# Designing a minibinder for an XRE-family transcriptional regulator

Target, a Micromonosporaceae regulator with an XRE-family helix-turn-helix domain (possibly one domain of the protein): MASGNPTVRRRRLGLILRLMRTDAGLTGEEVGKRLERSDSWVSRVETARQALRPRDLRDLLSLYGVTNPDIHRELEMLARDSKERRWWSHFGSSITGPYASYIGFEDEGTSLLCFDAAVINGLLQTEEYAKALNSQAIPRLTAEESDRLVEIRLTRQRRLVGDKPLKLWAVMDEAVLRRCFAGPEVQRTQLLHLVDVTLRSPHVSIQILPLVHALHPGMTASFTIIEFPPPDQPIVFNEAVNGMSVEDDTDAHRYRLVFDELRAASLSKAESLKLIRDMVHQIV

Starting binder, 64 residues: MRRRRTRKERERRLLKFLKIAINSGDGATRRSALRRARKEEFAIFLDDDDDDDDAISAFLLRFI

This is the structural model for those sequences.
Amino acid sequence: MASGNPTVRRRRLGLILRLMRTDAGLTGEEVGKRLERSDSWVSRVETARQALRPRDLRDLLSLYGVTNPDIHRELEMLARDSKERRWWSHFGSSITGPYASYIGFEDEGTSLLCFDAAVINGLLQTEEYAKALNSQAIPRLTAEESDRLVEIRLTRQRRLVGDKPLKLWAVMDEAVLRRCFAGPEVQRTQLLHLVDVTLRSPHVSIQILPLVHALHPGMTASFTIIEFPPPDQPIVFNEAVNGMSVEDDTDAHRYRLVFDELRAASLSKAESLKLIRDMVHQIV
Amino acid sequence: MRRRRTRKERERRLLKFLKIAINSGDGATRRSALRRARKEEFAIFLDDDDDDDDAISAFLLRFI
């Protein structure tokens, strides 16, 4: 039985409503009285223990001074149990809140700039590379969990095709491409896929930070910069042993400078393509 | 080294961006403000998982 995860949306709505209430200077008791409810009802709404009817949400927003109809519509969408049209809602519990949020930012992006320090970015992975990567998970994934995560990763790649494809600039440490953890045939297919994508997709650029003569302090961790339509600023995500983090807006520009330096230290796109082809020929 | 924002600081920023979106008559500005609000919310929920070992969540975040 597939149910979406309305609890995630209700938790988001609950947090927003609590912030609006406290900003308005109102106690839960005052709000409860004004809506002919209890303070416990307000608490249950704010902690996602109570579903909101559209009338109740409108009354709360009116009480908090929120009159903008576009904001009402946004918050009403969070309150609904209706199906979300976005493809990742189809995966339900297989996608956690943070990962669903990341996919949402990626989906809205116009450009993605990434530095890969350990493994190839999911947007460029073949199915078998992704499966092999999942087999290294700690703790271990079930076969079903792994298949679902691979399917999600492949589905994300739809952003690289179509009418307004995501522009992708991937800088990879050379070691990422030489780490043959999945056996030679999976490795060969993965490297040939990078070649194919580069040749067929003018909006995808791949550069390699070489093992020889290149050392940059920014190469110690993987990061992703997502750019959005003007006037919005980029969002930067890091990956570490303790999971993904998001950078503060005041620090995001430093990551673009680091990316530009990594790119400048890297082989040209043409030199990078040649190196990948040479690697393919060296696999026995 | 710049310190990480506290939860209260992130909540203030979330509210700030919501207010910008509420008061905006321009669609691009409203969409940008709502995206910034979602980013602050995302950061809040990431920090809330500090002591919980959600292995599926952590694994997914490691392999963007």

The site includes target helices bearing R12, D23, L78, F105 and E108, strands bearing F237 and V246, and loops around G97, G122 and D232. Every structure and outcome here is computed; nothing has been measured. Each trial changes the template, meaning the best binder so far.

## Helix 2, helix 3 and the loops

Problem 1. Do R to S at position 2, D to P at position 51 and S to D at position 57 make the binder less effective?

Solution. No, it is predicted to be more effective, and becomes the template. In helix 3, S57 only grazes target T96, whereas D57 hydrogen-bonds to the target's G97 backbone and rests against P98. Loop positions 2 and 51 make little or no contact, so D57 is the likeliest contributor, though it is not isolated.

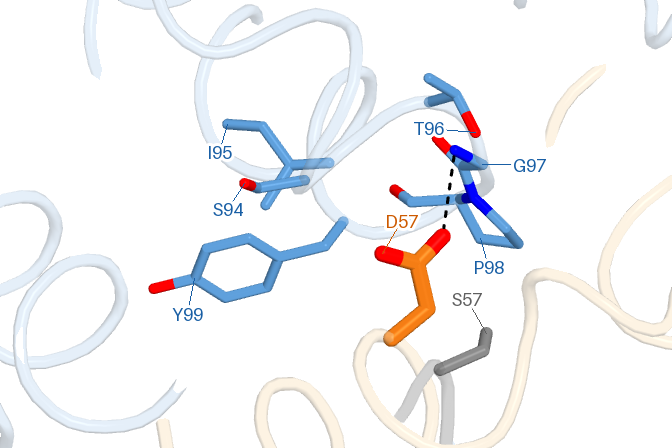
S to D at position 57 near target T96, G97 and P98, with the old side chain gray, the new orange and target residues blue. Here and below, any dashes link polar atoms that lie close in one sampled model; the description keeps to bonds found in a majority of the models.

Problem 2. Keep, cut or indifferent: R to N at position 35, F to S at position 63 and I to V at position 64?

Solution. Cut; predicted binding worsens. In helix 2, N35 is too short and lacks the charge for arginine's salt bridges to target E108 and D232. In the tail, S63 hydrogen-bonds to target R153 but gives up packing on V119 and L133, while V64 loses target M244. Any of these losses could matter.

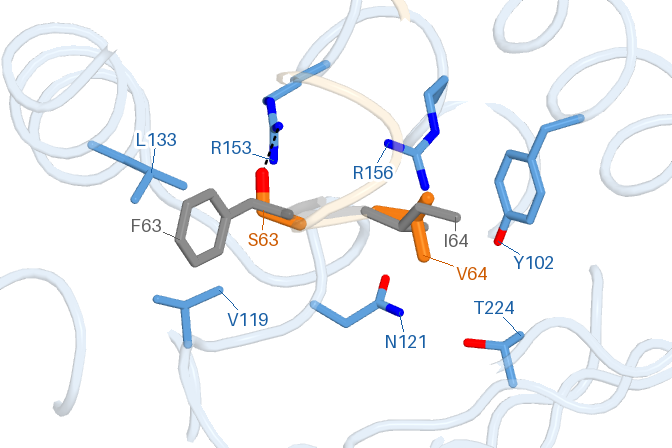
F to S at position 63 and I to V at position 64, near target Y102, V119, L133 and R153.

## The N-terminal loop and helix 1

Problem 3. Are R to F at position 5 and R to F at position 7 tolerated without loss of affinity?

Solution. No, predicted affinity falls, and the template stays. Binder R7 no longer sits beside the like-charged target R18, but R5's salt bridge to target D248 also disappears. Neither phenylalanine finds a steady partner to compensate.

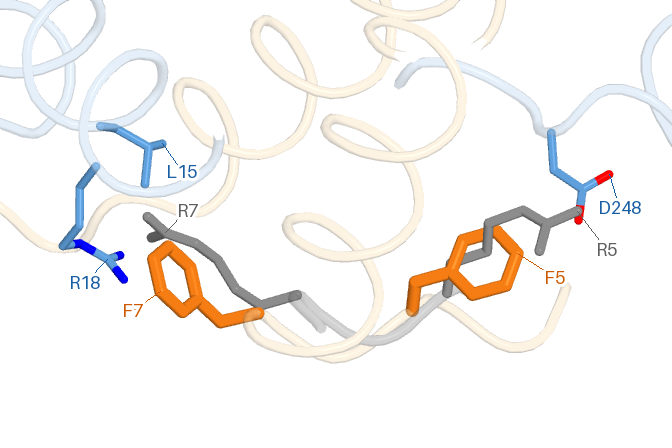
R to F at positions 5 and 7, with target L15, R18 and D248.

Problem 4. Classify K to Y at position 19 with S to G at position 32: enhancing, neutral or detrimental?

Solution. Detrimental in the model, so both are dropped. Y19 replaces a salt bridge to target D23 with a neutral hydrogen bond and packing. In helix 2, G32 loses serine's hydrogen bond to target D232. Both may weaken the hold on these acids.

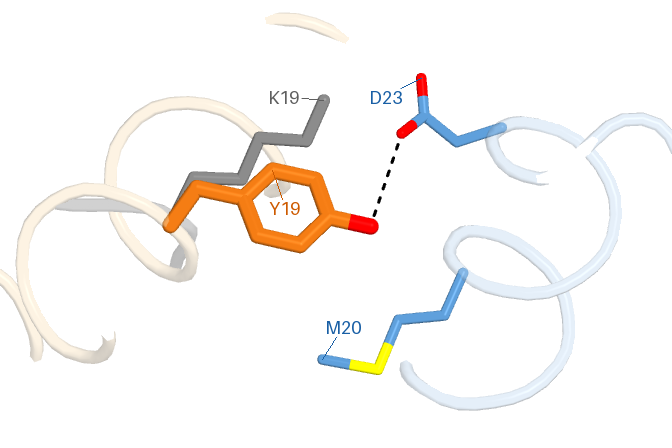
K to Y at position 19, beside target M20 and D23.

## Helix 2 and its neighbours

Problem 5. Does E to L at position 41 make the binder less effective?

Solution. No, predicted binding improves, giving a new template. Leucine forfeits the salt bridge to target R12 but still lies against that residue and now reaches target L78. Nonpolar contact apparently serves this spot better than a charge pair.

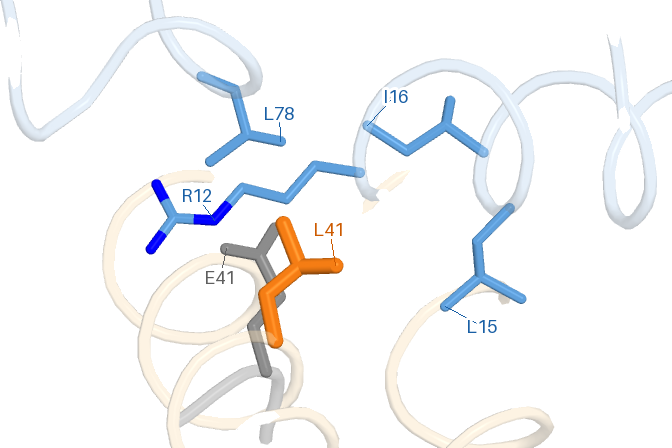
E to L at position 41, with target R12, L15, I16 and L78.

Problem 6. What is the call on R to S at position 38: keep, cut or indifferent?

Solution. Cut; predicted binding worsens sharply. Arginine lies along target L78 and F105 and pairs with target D81 and E108. Serine retains only F105. The site seems to need that length and charge, despite target R85 nearby.

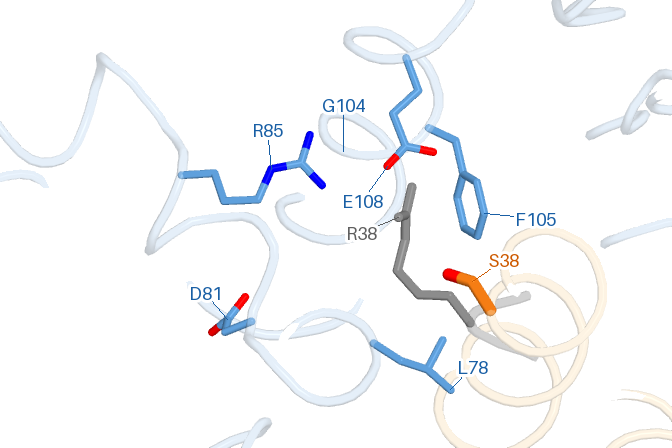
R to S at position 38, with target L78, D81, F105 and E108.

Problem 7. Are F to M at position 42 and L to G at position 60 tolerated?

Solution. Yes, predicted affinity is about unchanged, and the template stays. M42 keeps target P98, S101 and F237 but loses F105, M244 and V246. In helix 3, G60 trades packing on target Y99 and L149 for a backbone hydrogen bond to V241. Gains and losses may offset each other.

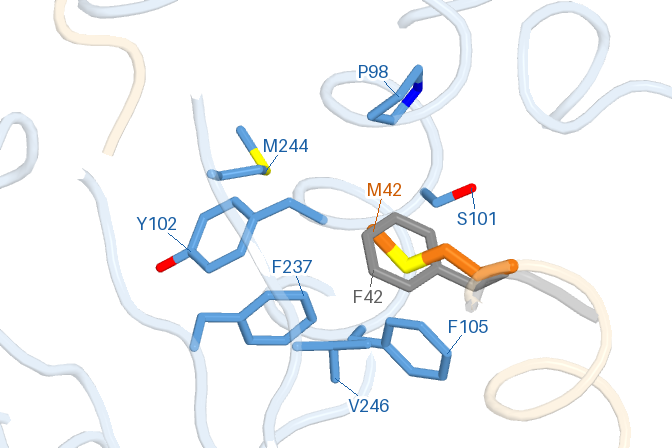
F to M at position 42, among target P98, S101, F105 and F237.

Problem 8. Classify L to F at position 15, R to Q at position 36 and I to F at position 56.

Solution. Strongly detrimental to predicted affinity; all are discarded. The phenylalanines add contacts: target M20 for F15 in helix 1, and target S94 and I152 for F56 in helix 3. Q36, however, loses salt bridges to target D232 and D249, and those of binder K19 and K39 also vanish. Lost charge pairing plausibly outweighs the extra packing.

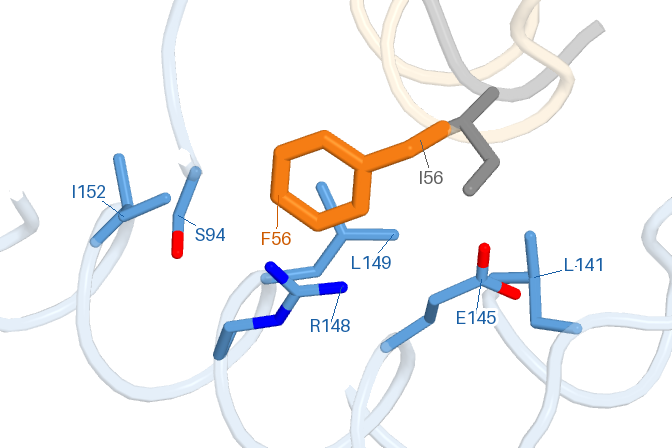
I to F at position 56, near target S94, E145, L149 and I152.

Problem 9. Do K to R at position 19, F to L at position 45 and D to E at position 49 make the binder less effective?

Solution. Yes, it is predicted to be far less effective, so the template stands. There, K19 pairs with target D23, F45 rests on target R11, R12 and L15, and loop residue D49 has no steady partner. The variant cannot be placed reliably on the target, so contacts cannot explain why such conservative changes fare so badly.

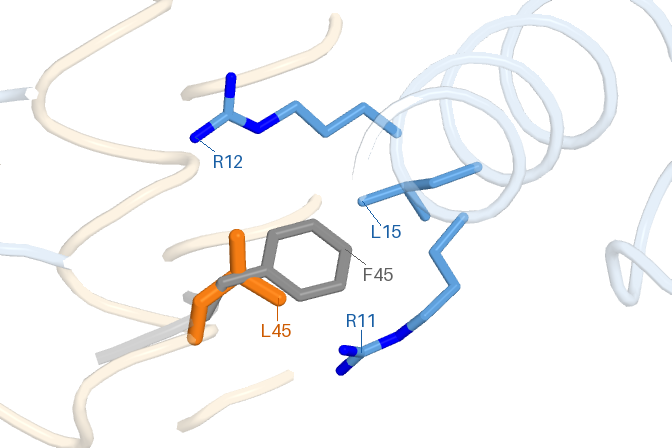
F to L at position 45, overlaid on the template's pose beside target R11, R12 and L15.

Problem 10. Keep, cut or indifferent: K to V at position 39, F to M at position 42 and F to E at position 45?

Solution. Keep; predicted binding improves, and this becomes the template. V39 surrenders a salt bridge to target D249 but adds F105 to its contacts with I235 and V246. M42 occupies much the same pocket as phenylalanine, gaining target Y102 and losing M244. E45 exchanges aromatic packing for a salt bridge to target R12. Each suits its surroundings, but the credit cannot be divided.

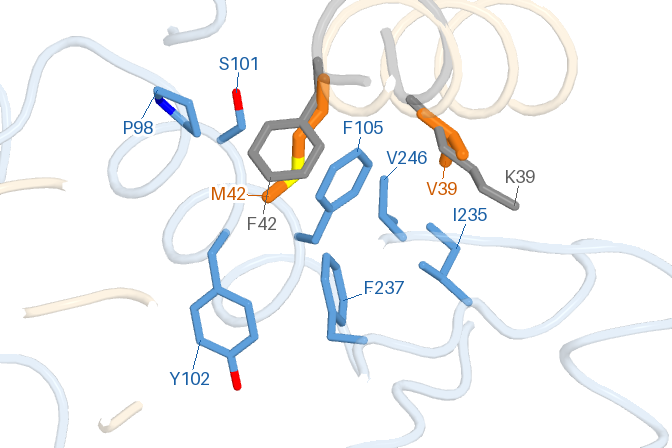
K to V at position 39 and F to M at position 42, near target Y102, F105, I235 and V246.

Problem 11. Are R to Y at position 3, L to F at position 18 and R to M at position 35 tolerated?

Solution. No, predicted affinity drops, and none is kept. Loop position 3 remains peripheral, while F18 in helix 1 extends from target I16 to M20, L75 and L78. M35 keeps target F228 but loses F105, I235 and both salt bridges. Together with trial 2, this suggests position 35 needs its charge, though neither trial isolates it.

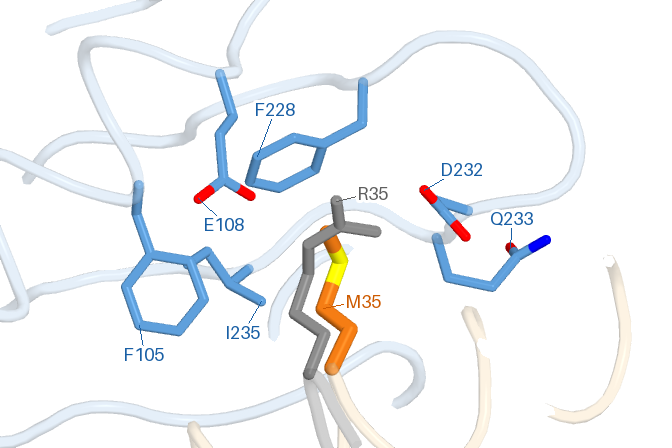
R to M at position 35, with target F105, E108, F228 and D232.

## The C-terminal end and adjoining helices

Problem 12. Classify D to A at position 49 with I to R at position 64.

Solution. Enhancing in the model; both enter the template. Position 49 has no steady contact either way. R64 loses target M244 but keeps Y102 and the backbone bond to G122. It adds hydrogen bonds to target T224 and the F237 backbone, and its own backbone engages target R153 and R156. This polar network probably accounts for the gain.

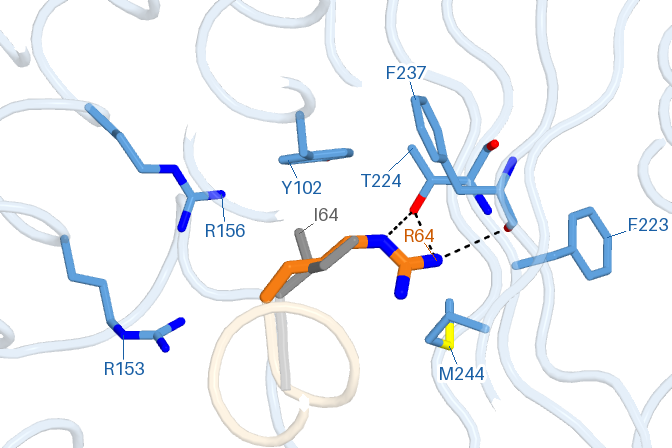
I to R at position 64, among target Y102, R153, R156, T224 and F237.

Problem 13. Do R to N at position 38 and L to F at position 61 make the binder less effective?

Solution. Yes, predicted binding weakens, so the template is retained. F61 adds target P98 and F237 to leucine's contacts with Y102 and M244. N38 still touches target L78 and F105 and hydrogen-bonds to R12, but loses the E108 salt bridge. Given trial 6, removing this arginine is the likelier cause.

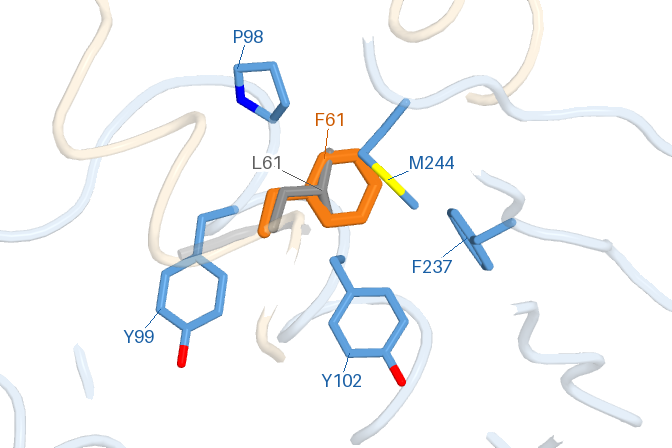
L to F at position 61, near target P98, Y102, F237 and M244.

Problem 14. Keep, cut or indifferent: E to R at position 45, D to E at position 57 and L to Y at position 61?

Solution. Cut; predicted binding is much worse. R45 pairs with target D81 but puts a positive charge beside target R12, replacing attraction with likely repulsion. E57 adds hydrogen bonds to the target's T96 and G97 backbone, and Y61 adds one to the N238 backbone. The charge reversal is a natural suspect, although extra bulk in helix 3 may contribute.

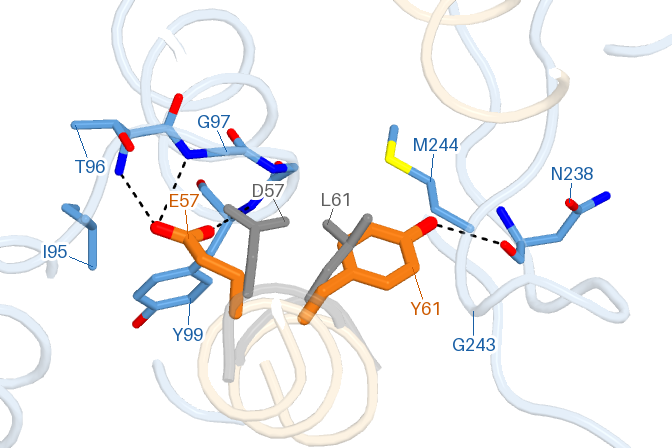
D to E at position 57 and L to Y at position 61, near target T96, G97, Y99, N238 and M244.

## The interface as a whole

The best design comes from trial 12 and also carries the changes from trials 1, 5 and 10. Its interface is confidently modelled, and its predicted binding is far better than the starting binder's.

Final binder: MSRRRTRKERERRLLKFLKIAINSGDGATRRSALRRARVELMAIELDDADPDDDAIDAFLLRFR

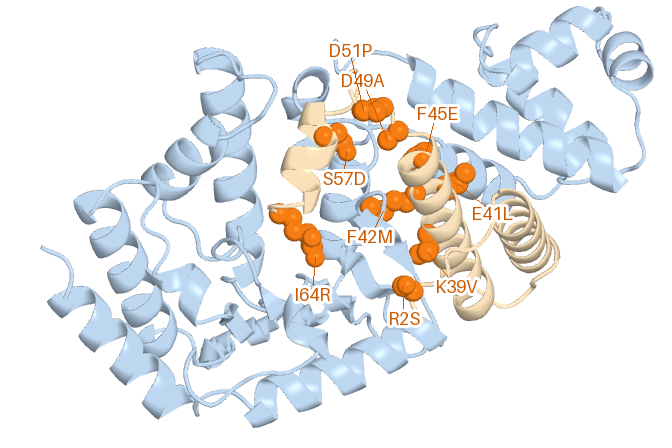
The final complex, with the target pale blue, the binder pale orange and side chains differing from the start as orange spheres.

The predictions favor a helix 2 that combines charge with nonpolar packing. Single changes give the clearest evidence: arginine at binder position 38, reaching target E108, and leucine at 41, against target L78. Grouped changes support arginines at 35 and 36 facing target acids, valine at 39 and methionine at 42 beside target F105, and glutamate at 45 opposite target R12.

Elsewhere, the favored binder keeps R5 and K19 for acidic partners, sets D57 against the target backbone around P98, packs L61 and F63 on nonpolar patches, and ends in a hydrogen-bonding R64. The models argue against neutralizing the arginines at 35, 36 and 38, placing positive charge at 45, or adding aromatic bulk merely to gain contacts.